# Reshaping a minibinder against an Arthrobacter ATPase

The target was an ATPase from Arthrobacter, or possibly one domain of it.

Target sequence: MSGTIDPHVALDRSGPGQPVLLIRQEFSHSPDRLWRALTDDDELSAWFPCRVKLDLRTGGTIHFLFPGEEPDAGQVLEVLPEKVLAFSWDQEVLRWTVEPAEPGRSTLALANSLQDPAWAARVAAGWHQCIEQLGALLDGQPAGQEPSRPIDELVEKYGRLL

Its binding site combined a largely hydrophobic patch (P49, F66, W89, W119, V123, W127, I151) with charged and polar residues (E69, D72, D90, Q91, E92, Q115, D116, R122). The design was an 85-residue minibinder.

Starting binder: MERKVVYRSVSYNKIKGMSEEELKEFLRKKIERIKERHPDADEAVLDVRVPGHVIGGERVVLSLNREVDYEKLGEVFLRILRRRR

Predicted structure:
């Protein structure tokens, strides 16, 4: 059911490094379709928190574009075609995984290392809204749809869960 | 005439590592650039962001119609950083 977004979210503190926010959402779309939404600059820019320019190769650069501001830059750390894209941003790592499911279905998984776990609920809320935009993109809806859940509501939800 | 508001963001992860003086200089440069590009703007809204939470985070509003007090502005951002721990 791609019209209702309810990702599975957890915070993994078990490792020796930064805590890792884990997010999983299944979509009624093939892994190939999901991969394109993750890796094509225009599609990624339609649902990601900002516009991006991505050099899709290990060791490539990703630029994060904000109107009227100098771009941020990150490094592409891992590309496994059709399966994994990992890149850095603001001293955090975002590792995206596309997992096949039943035919015509797939799961997007995110592992987001957190510099400051006090932000975990806000980060989860933000990705939840982005994942709503991703679902809309995959379903062929216009970019820029209003979120179905207000950000403050999601922050409160994830503050109780995490 | 409607008030003109300019929205920009500030990376939490970048500023949390700055000294107080670095933070004030960073903010000064950012505000001066806003004024250069939008000389008619009445207010600036600065959202503190992290990856995944870019809009609607901690929000700082300041008037651009008067001289900006960067000591006070720096104190506001330091309080945001301290609440985050």
């Amino acid at each position: 059911m791609s019209g209702t977004i309810d990702p599975h979210v957890a915070l993994d503190r078990s490792g020796p490094g930064q805590p890792v926010l884990l997010i999983r959402q299944e979509f009624s779309h093939s892994p190939d379709r999901l991969w394109r939404a993750l890796t094509d600059d225009d599609e990624l820019s339609a649902w990601f928190p900002c516009r991006v320019k991505l050099d899709l190769r290990t060791g490539g650069t990703i630029h994060f574009l904000f109107p009227g501001e100098e771009p941020d830059a990150g490094q592409v750390l891992e590309v496994l075609p059709e399966k994994v894209l990992a890149f850095s941003w603001d001293q955090e790592v975002l590792r995206w995984t596309v997992e096949p499911a039943e035919p015509g279905r797939s799961t997007l998984a995110l592992a987001n290392s957190l510099q400051d776990p006090a932000w975990a609920a806000r980060v989860a809320a933000g990705w939840h809204q982005c994942i709503e935009q991703l679902g809309a993109l995959l379903d062929g809806q216009p970019a820029g749809q209003e979120p179905s859940r207000p950000i403050d509501e999601l922050v409160e939800k994830y503050g109780r869960l995490l | 005439m409607e008030r003109k508001v300019v929205y920009r963001s500030v990376s939490y992860n970048k500023i949390k590592g700055m000294s107080e003086e670095e933070l004030k200089e960073f903010l000064r440069k950012k505000i001066e650039r806003i004024k250069e590009r939008h000389p008619d703007a009445d207010e600036a809204v600065l959202d503190v962001r992290v990856p995944g939470h870019v809009i609607g985070g901690e929000r700082v509003v300041l008037s651009l119609n008067r001289e900006v007090d960067y000591e006070k502005l720096g104190e506001v951002f330091l309080r945001i950083l301290r609440r985050r721990r």

All structures and binding changes here were computed, and none was tested experimentally. Each step was built on the current lead, the best design so far, and compared with it. Below, residues belong to the binder unless marked as the target's.

## The central loop and first helix

Step 1 combined P51F and G52F, and predicted affinity fell sharply. P51 had rested against target W89, D90 and E92, while G52 made a backbone hydrogen bond with target W127. No reliable pose emerged, perhaps because the rings crowded this close-fitting loop.

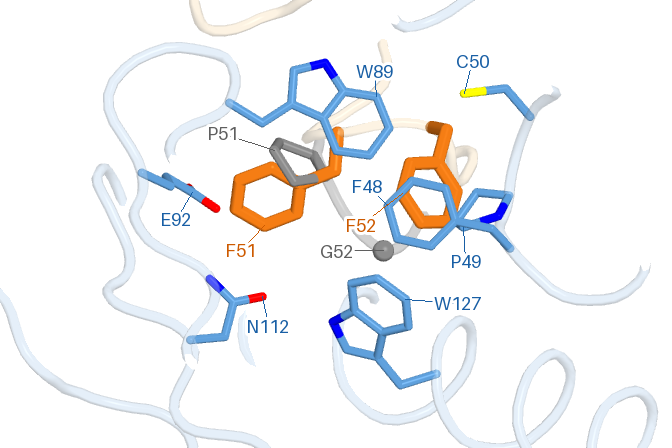
P51F and G52F near target W89, E92 and W127, with old side chains gray, new ones orange and target residues blue. Throughout, dashed lines are the polar contacts of just the one model drawn; a bond that most other predictions lack is treated as absent in the text.

Step 2 tried Y12R, N13G and G52S, which were predicted to bind far worse. Y12 had contacted target D116 and W119, and N13 target D90, E92 and Q115. The variant's placement was uncertain, and no single swap could be blamed.

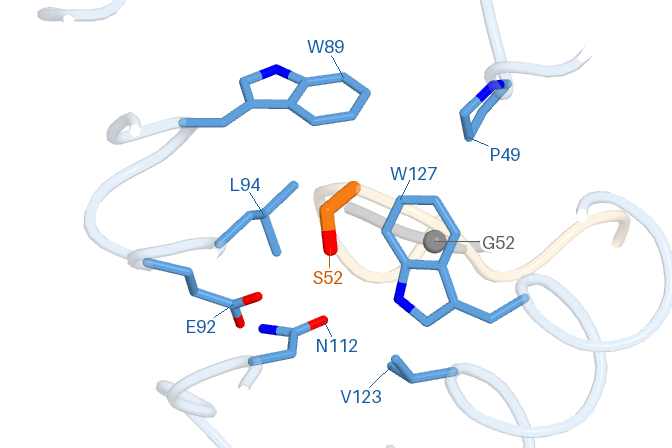
G52S on the earlier pose, near target P49, W89 and W127.

With N13S and H53Y in step 3, predicted affinity rose greatly. Y53 gave up histidine's hydrogen bond to the target R122 backbone but added packing against target W119 while still touching R122 and I151, plausibly suiting that nonpolar surface. S13 stayed against target D90 and hydrogen-bonded to target Q91, as K16 now did too. Both swaps entered the current lead.

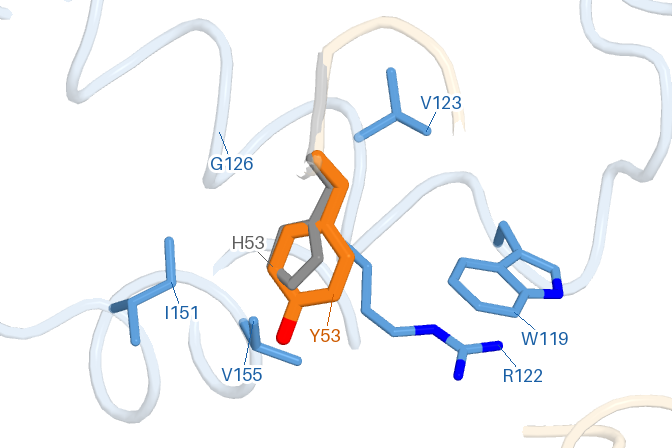
H53Y among target W119, R122, V123 and I151.

Step 4, G52V with Y53N, was predicted to weaken binding severely and gave no dependable pose. Asparagine removed the ring lying against target W119, R122 and I151, while valine added bulk where glycine had skimmed the target.

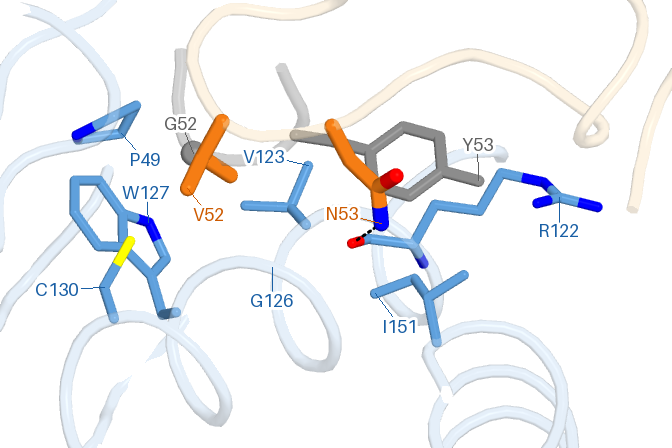
Y53N and G52V near target R122, V123, W127 and I151.

## Around target W119 and the acidic edge

Step 5 introduced E58R and R83K, and predicted affinity was lower. E58 had packed against target W119 and formed a salt bridge with target R122; the charge reversal erased both. K83 kept a positive charge and found no lasting partner.

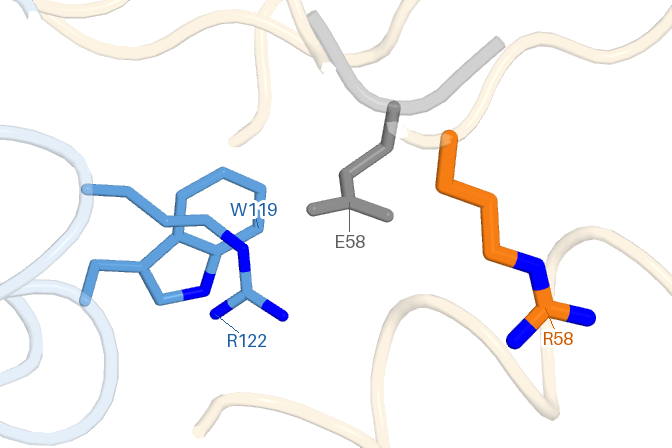
E58R beside target W119 and R122.

Y12F and R85L, in step 6, left predicted affinity about level. F12 lost the hydrogen bond to target D116 but still lay against target Q115, D116 and W119, suggesting that the ring mattered more than its hydroxyl. L85 only grazed the target. Neither swap was kept.

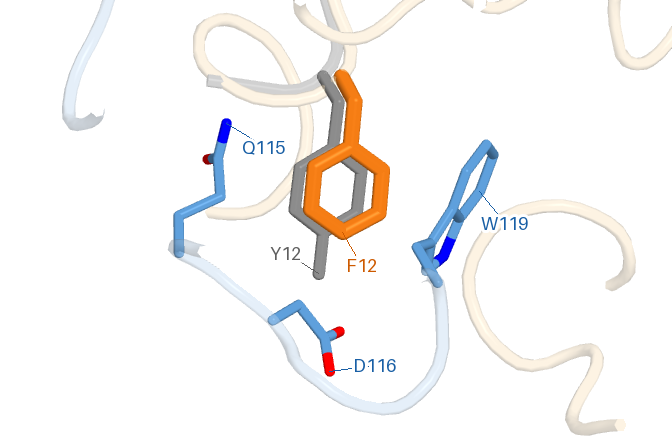
Y12F against target Q115, D116 and W119.

Step 7 brought S9T, R49N and R85A, and was predicted to destabilize the complex substantially. The short, neutral N49 lost arginine's salt bridge with target D72 and most of its contact with target F66, a likely cost. T9 reached target F66 but retained only the backbone hydrogen bond to target E69. Position 85 remained peripheral.

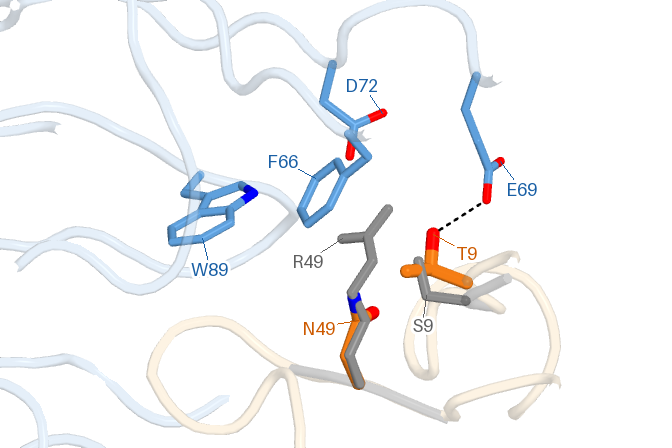
S9T and R49N near target F66, E69 and D72.

## The loop over the hydrophobic patch

Step 8 paired Y53H with V54Y, and the variant was predicted to bind much worse. H53 lost tyrosine's packing against target W119, R122 and I151. Y54 kept valine's contact with target P49 but not F66. S13 and K16 also lost hydrogen bonds, suggesting a wider shift.

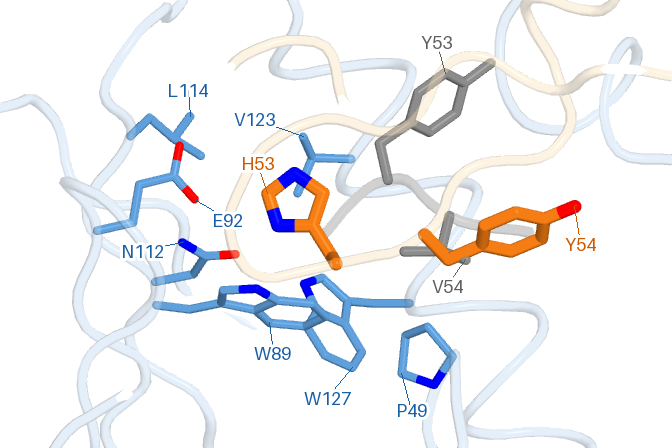
Y53H and V54Y near target P49, V123 and W127, with the old binder laid onto the new pose.

After S9N, S11Q and G52I in step 9, predicted affinity dropped steeply. N9 still hydrogen-bonded to target E69, but Q11 lost serine's bond to target D90. I52 pressed against target P49, V123, G126 and W127, so added contact did not ensure a gain. Every replacement of G52 had fared badly, hinting at limited room, though none was tested alone.

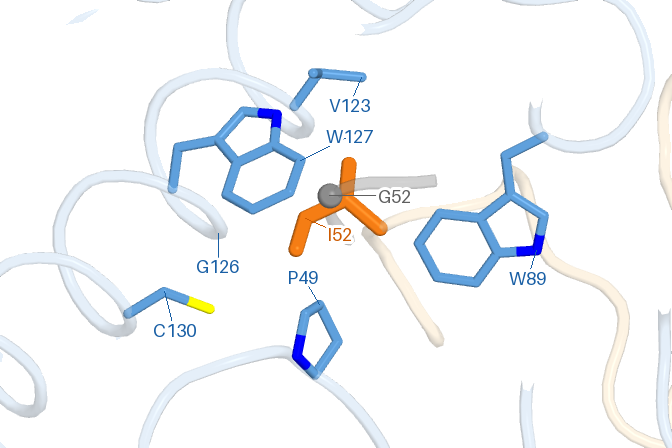
G52I among target P49, V123, G126 and W127.

Step 10 made S13T, Y53E and I80W, and predicted affinity was far lower, with no trustworthy pose. Glutamate put a charge where Y53 had covered nonpolar surface. The other swaps enlarged residues already touching target D90 (S13) and W119 (I80).

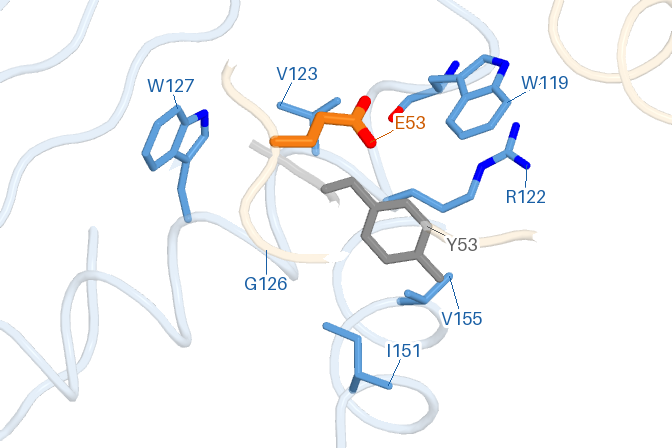
Y53E on the earlier pose, near target W119, R122 and I151.

## The polar rim and binder tail

Y12N, S13T and K30M followed in step 11 and were predicted to weaken binding greatly. They removed the ring against target W119, added a branch beside target D90 and Q91, and took away the charge paired with target E69. The pose was too uncertain to separate these effects.

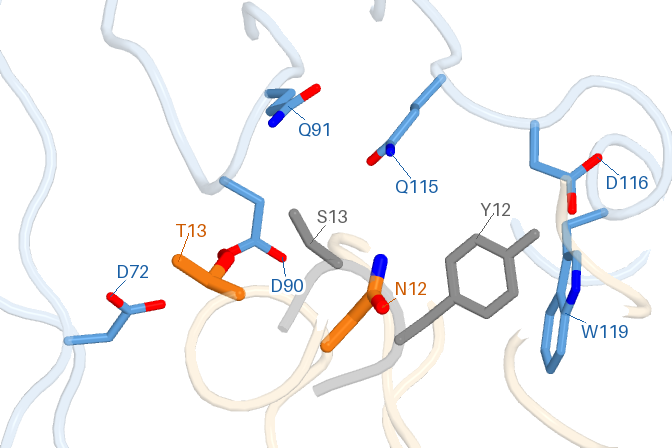
S13T and Y12N near target D90, Q91, D116 and W119.

In step 12, S13I, R84Y and R85Y sent predicted affinity far down, leaving the pose unresolved. Isoleucine could not reproduce serine's side-chain hydrogen bond to target Q91, nor tyrosine the salt bridge from R84 to target D116. R85 had merely brushed target A118.

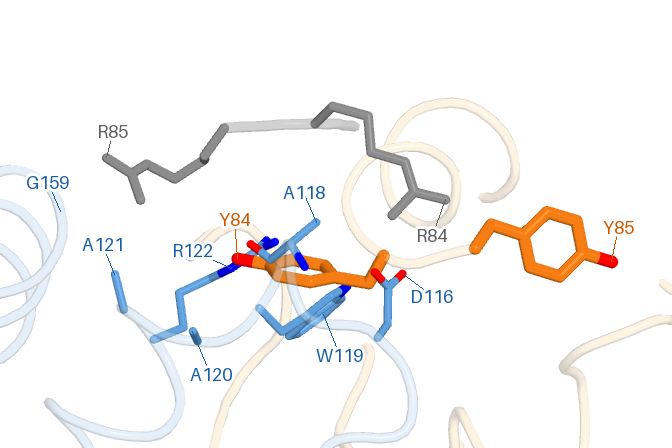
R84Y and R85Y on the earlier pose, near target D116, A118 and R122.

## The flanks of target W119

Step 13 combined V50L and E58D, which were predicted to strengthen binding. Valine had packed against target W119; the longer leucine also reached target Q115 and V123, probably filling the space better. D58 preserved the contact with target W119 and the salt bridge with target R122. The pair joined the current lead.

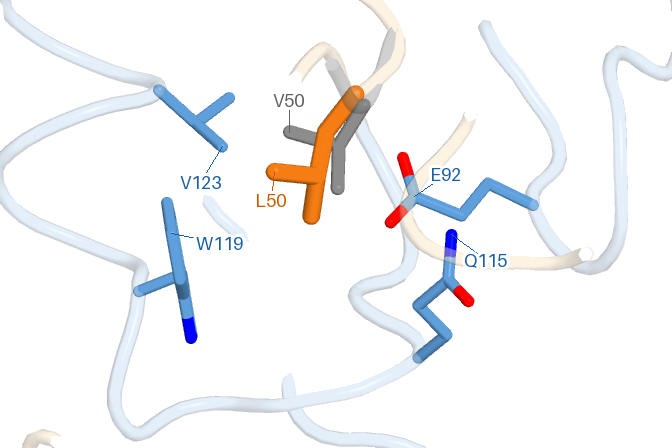
V50L among target Q115, W119 and V123.

Step 14 tested S13Q, K16Q and V54Y, and was predicted to bind far worse, with no convincing pose. S13 and K16 had shared a hydrogen-bond network with target D90, Q91 and Q115, which glutamines may have disrupted. Tyrosine again displaced the compact valine beside target P49 and F66.

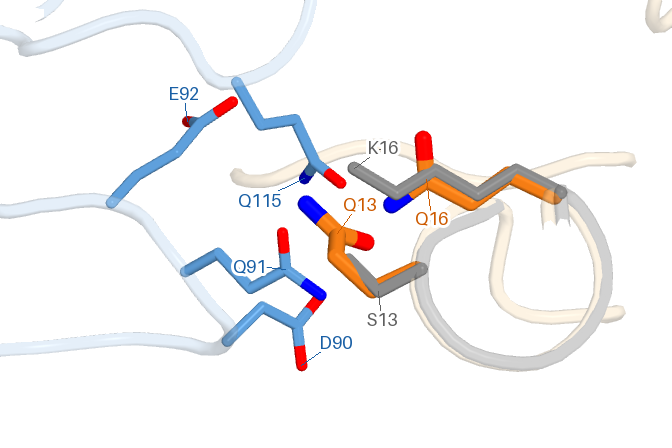
S13Q and K16Q on the earlier pose, near target D90, Q91 and Q115.

Predicted affinity fell heavily when step 15 applied Y12W and D58E. W12 kept tyrosine's contact with target Q115 but lost target D116 and W119. E58 made the same contacts as aspartate, so the bulkier ring seemed the likelier cause.

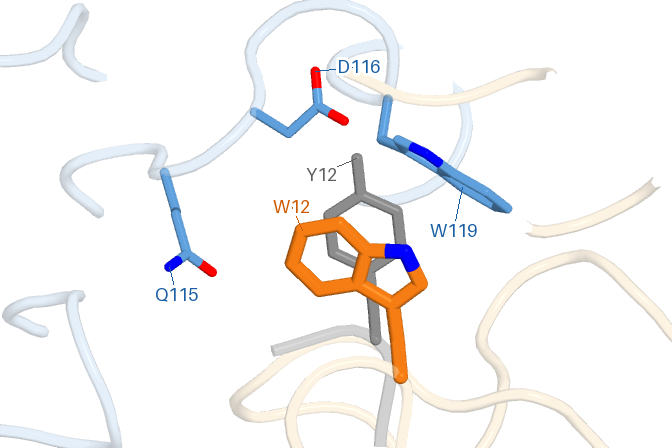
Y12W beside target Q115, D116 and W119.

## The first strand and the binder's C-terminal end

Step 16, R8A with R85L, was predicted to destabilize the complex greatly. Alanine lost most of arginine's packing along target G68 and E69, while position 85 still made only glancing contact. Since R85L had been tolerated in step 6, R8A was the stronger suspect, although the lead had since changed.

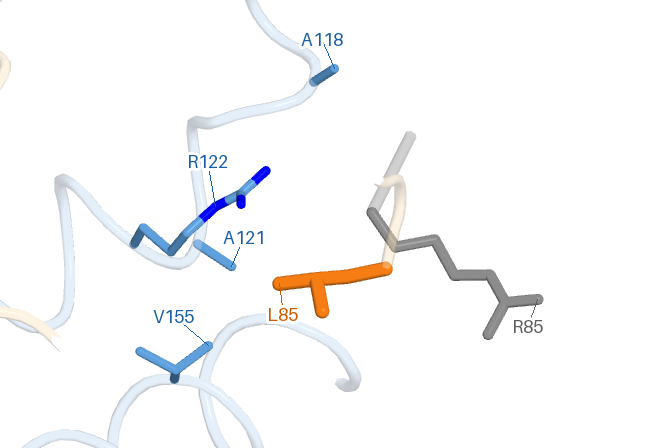
R85L near target A118, A121, R122 and V155.

For R33K, D47G and R83L in step 17, predicted affinity was higher. R83 had sat close to the similarly charged target R122; leucine removed that likely repulsion and nestled against target A118, W119 and R122. Positions 33 and 47 had no persistent target contacts before or after, leaving their share unexplained. All three swaps passed into the current lead.

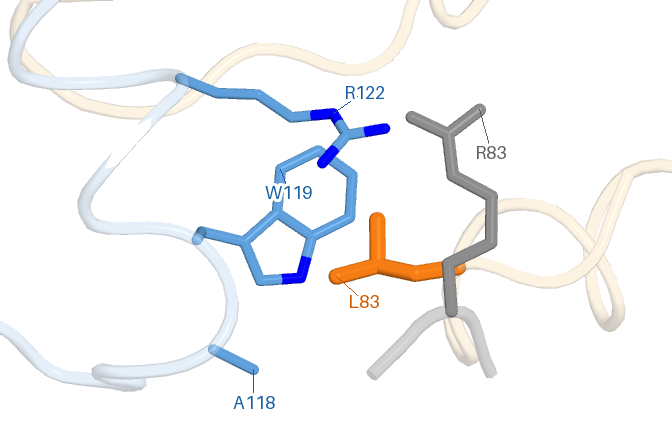
R83L against target A118, W119 and R122.

Step 18 made K30L, I80T and L83F, and the variant was predicted to bind much worse. L30 lost the salt bridge with target E69, T80 lost a faint contact with target W119, and F83 held none of leucine's packing. Hydrophobicity alone did not seem sufficient at position 83.

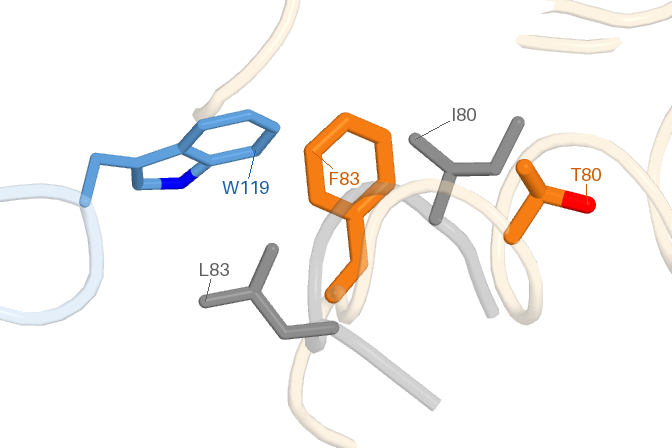
L83F and I80T near target W119, with the old binder laid onto the new pose.

## What this target wants from a binder

The best design came from step 17 and carried N13S, R33K, D47G, V50L, H53Y, E58D and R83L. It was predicted to bind far better than the start, with a confidently modelled interface.

Final binder: MERKVVYRSVSYSKIKGMSEEELKEFLRKKIEKIKERHPDADEAVLGVRLPGYVIGGDRVVLSLNREVDYEKLGEVFLRILRLRR

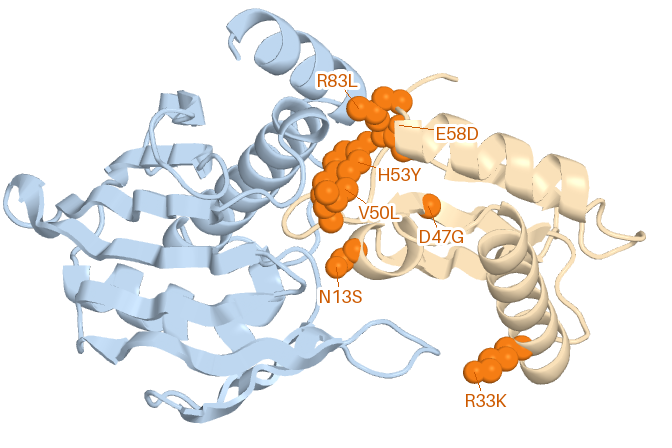
The final complex, with the target pale blue, the binder pale orange and changed side chains as orange spheres.

Because swaps came in groups, individual preferences remain inferences. The predictions favored surrounding target W119 with well-fitted side chains: tyrosine or phenylalanine at 12, tyrosine at 53, and leucines at 50 and 83, alongside V48. They also favored keeping the compact P51, G52 and V54 over the hydrophobic patch.

Around that core, the preferred designs matched charges, with an acid at 58 for target R122, R49 for target D72 and K30 for target E69. R8 and S9 lined the target's G68–E69 loop, while S11, S13 and K16 supplied hydrogen bonds around target D90, Q91 and Q115.

The predictions argued against replacing G52, enlarging S13 or V54, using tryptophan at 12 or phenylalanine at 83, trimming R8 or R49, losing tyrosine at 53, and placing positive charge beside target R122.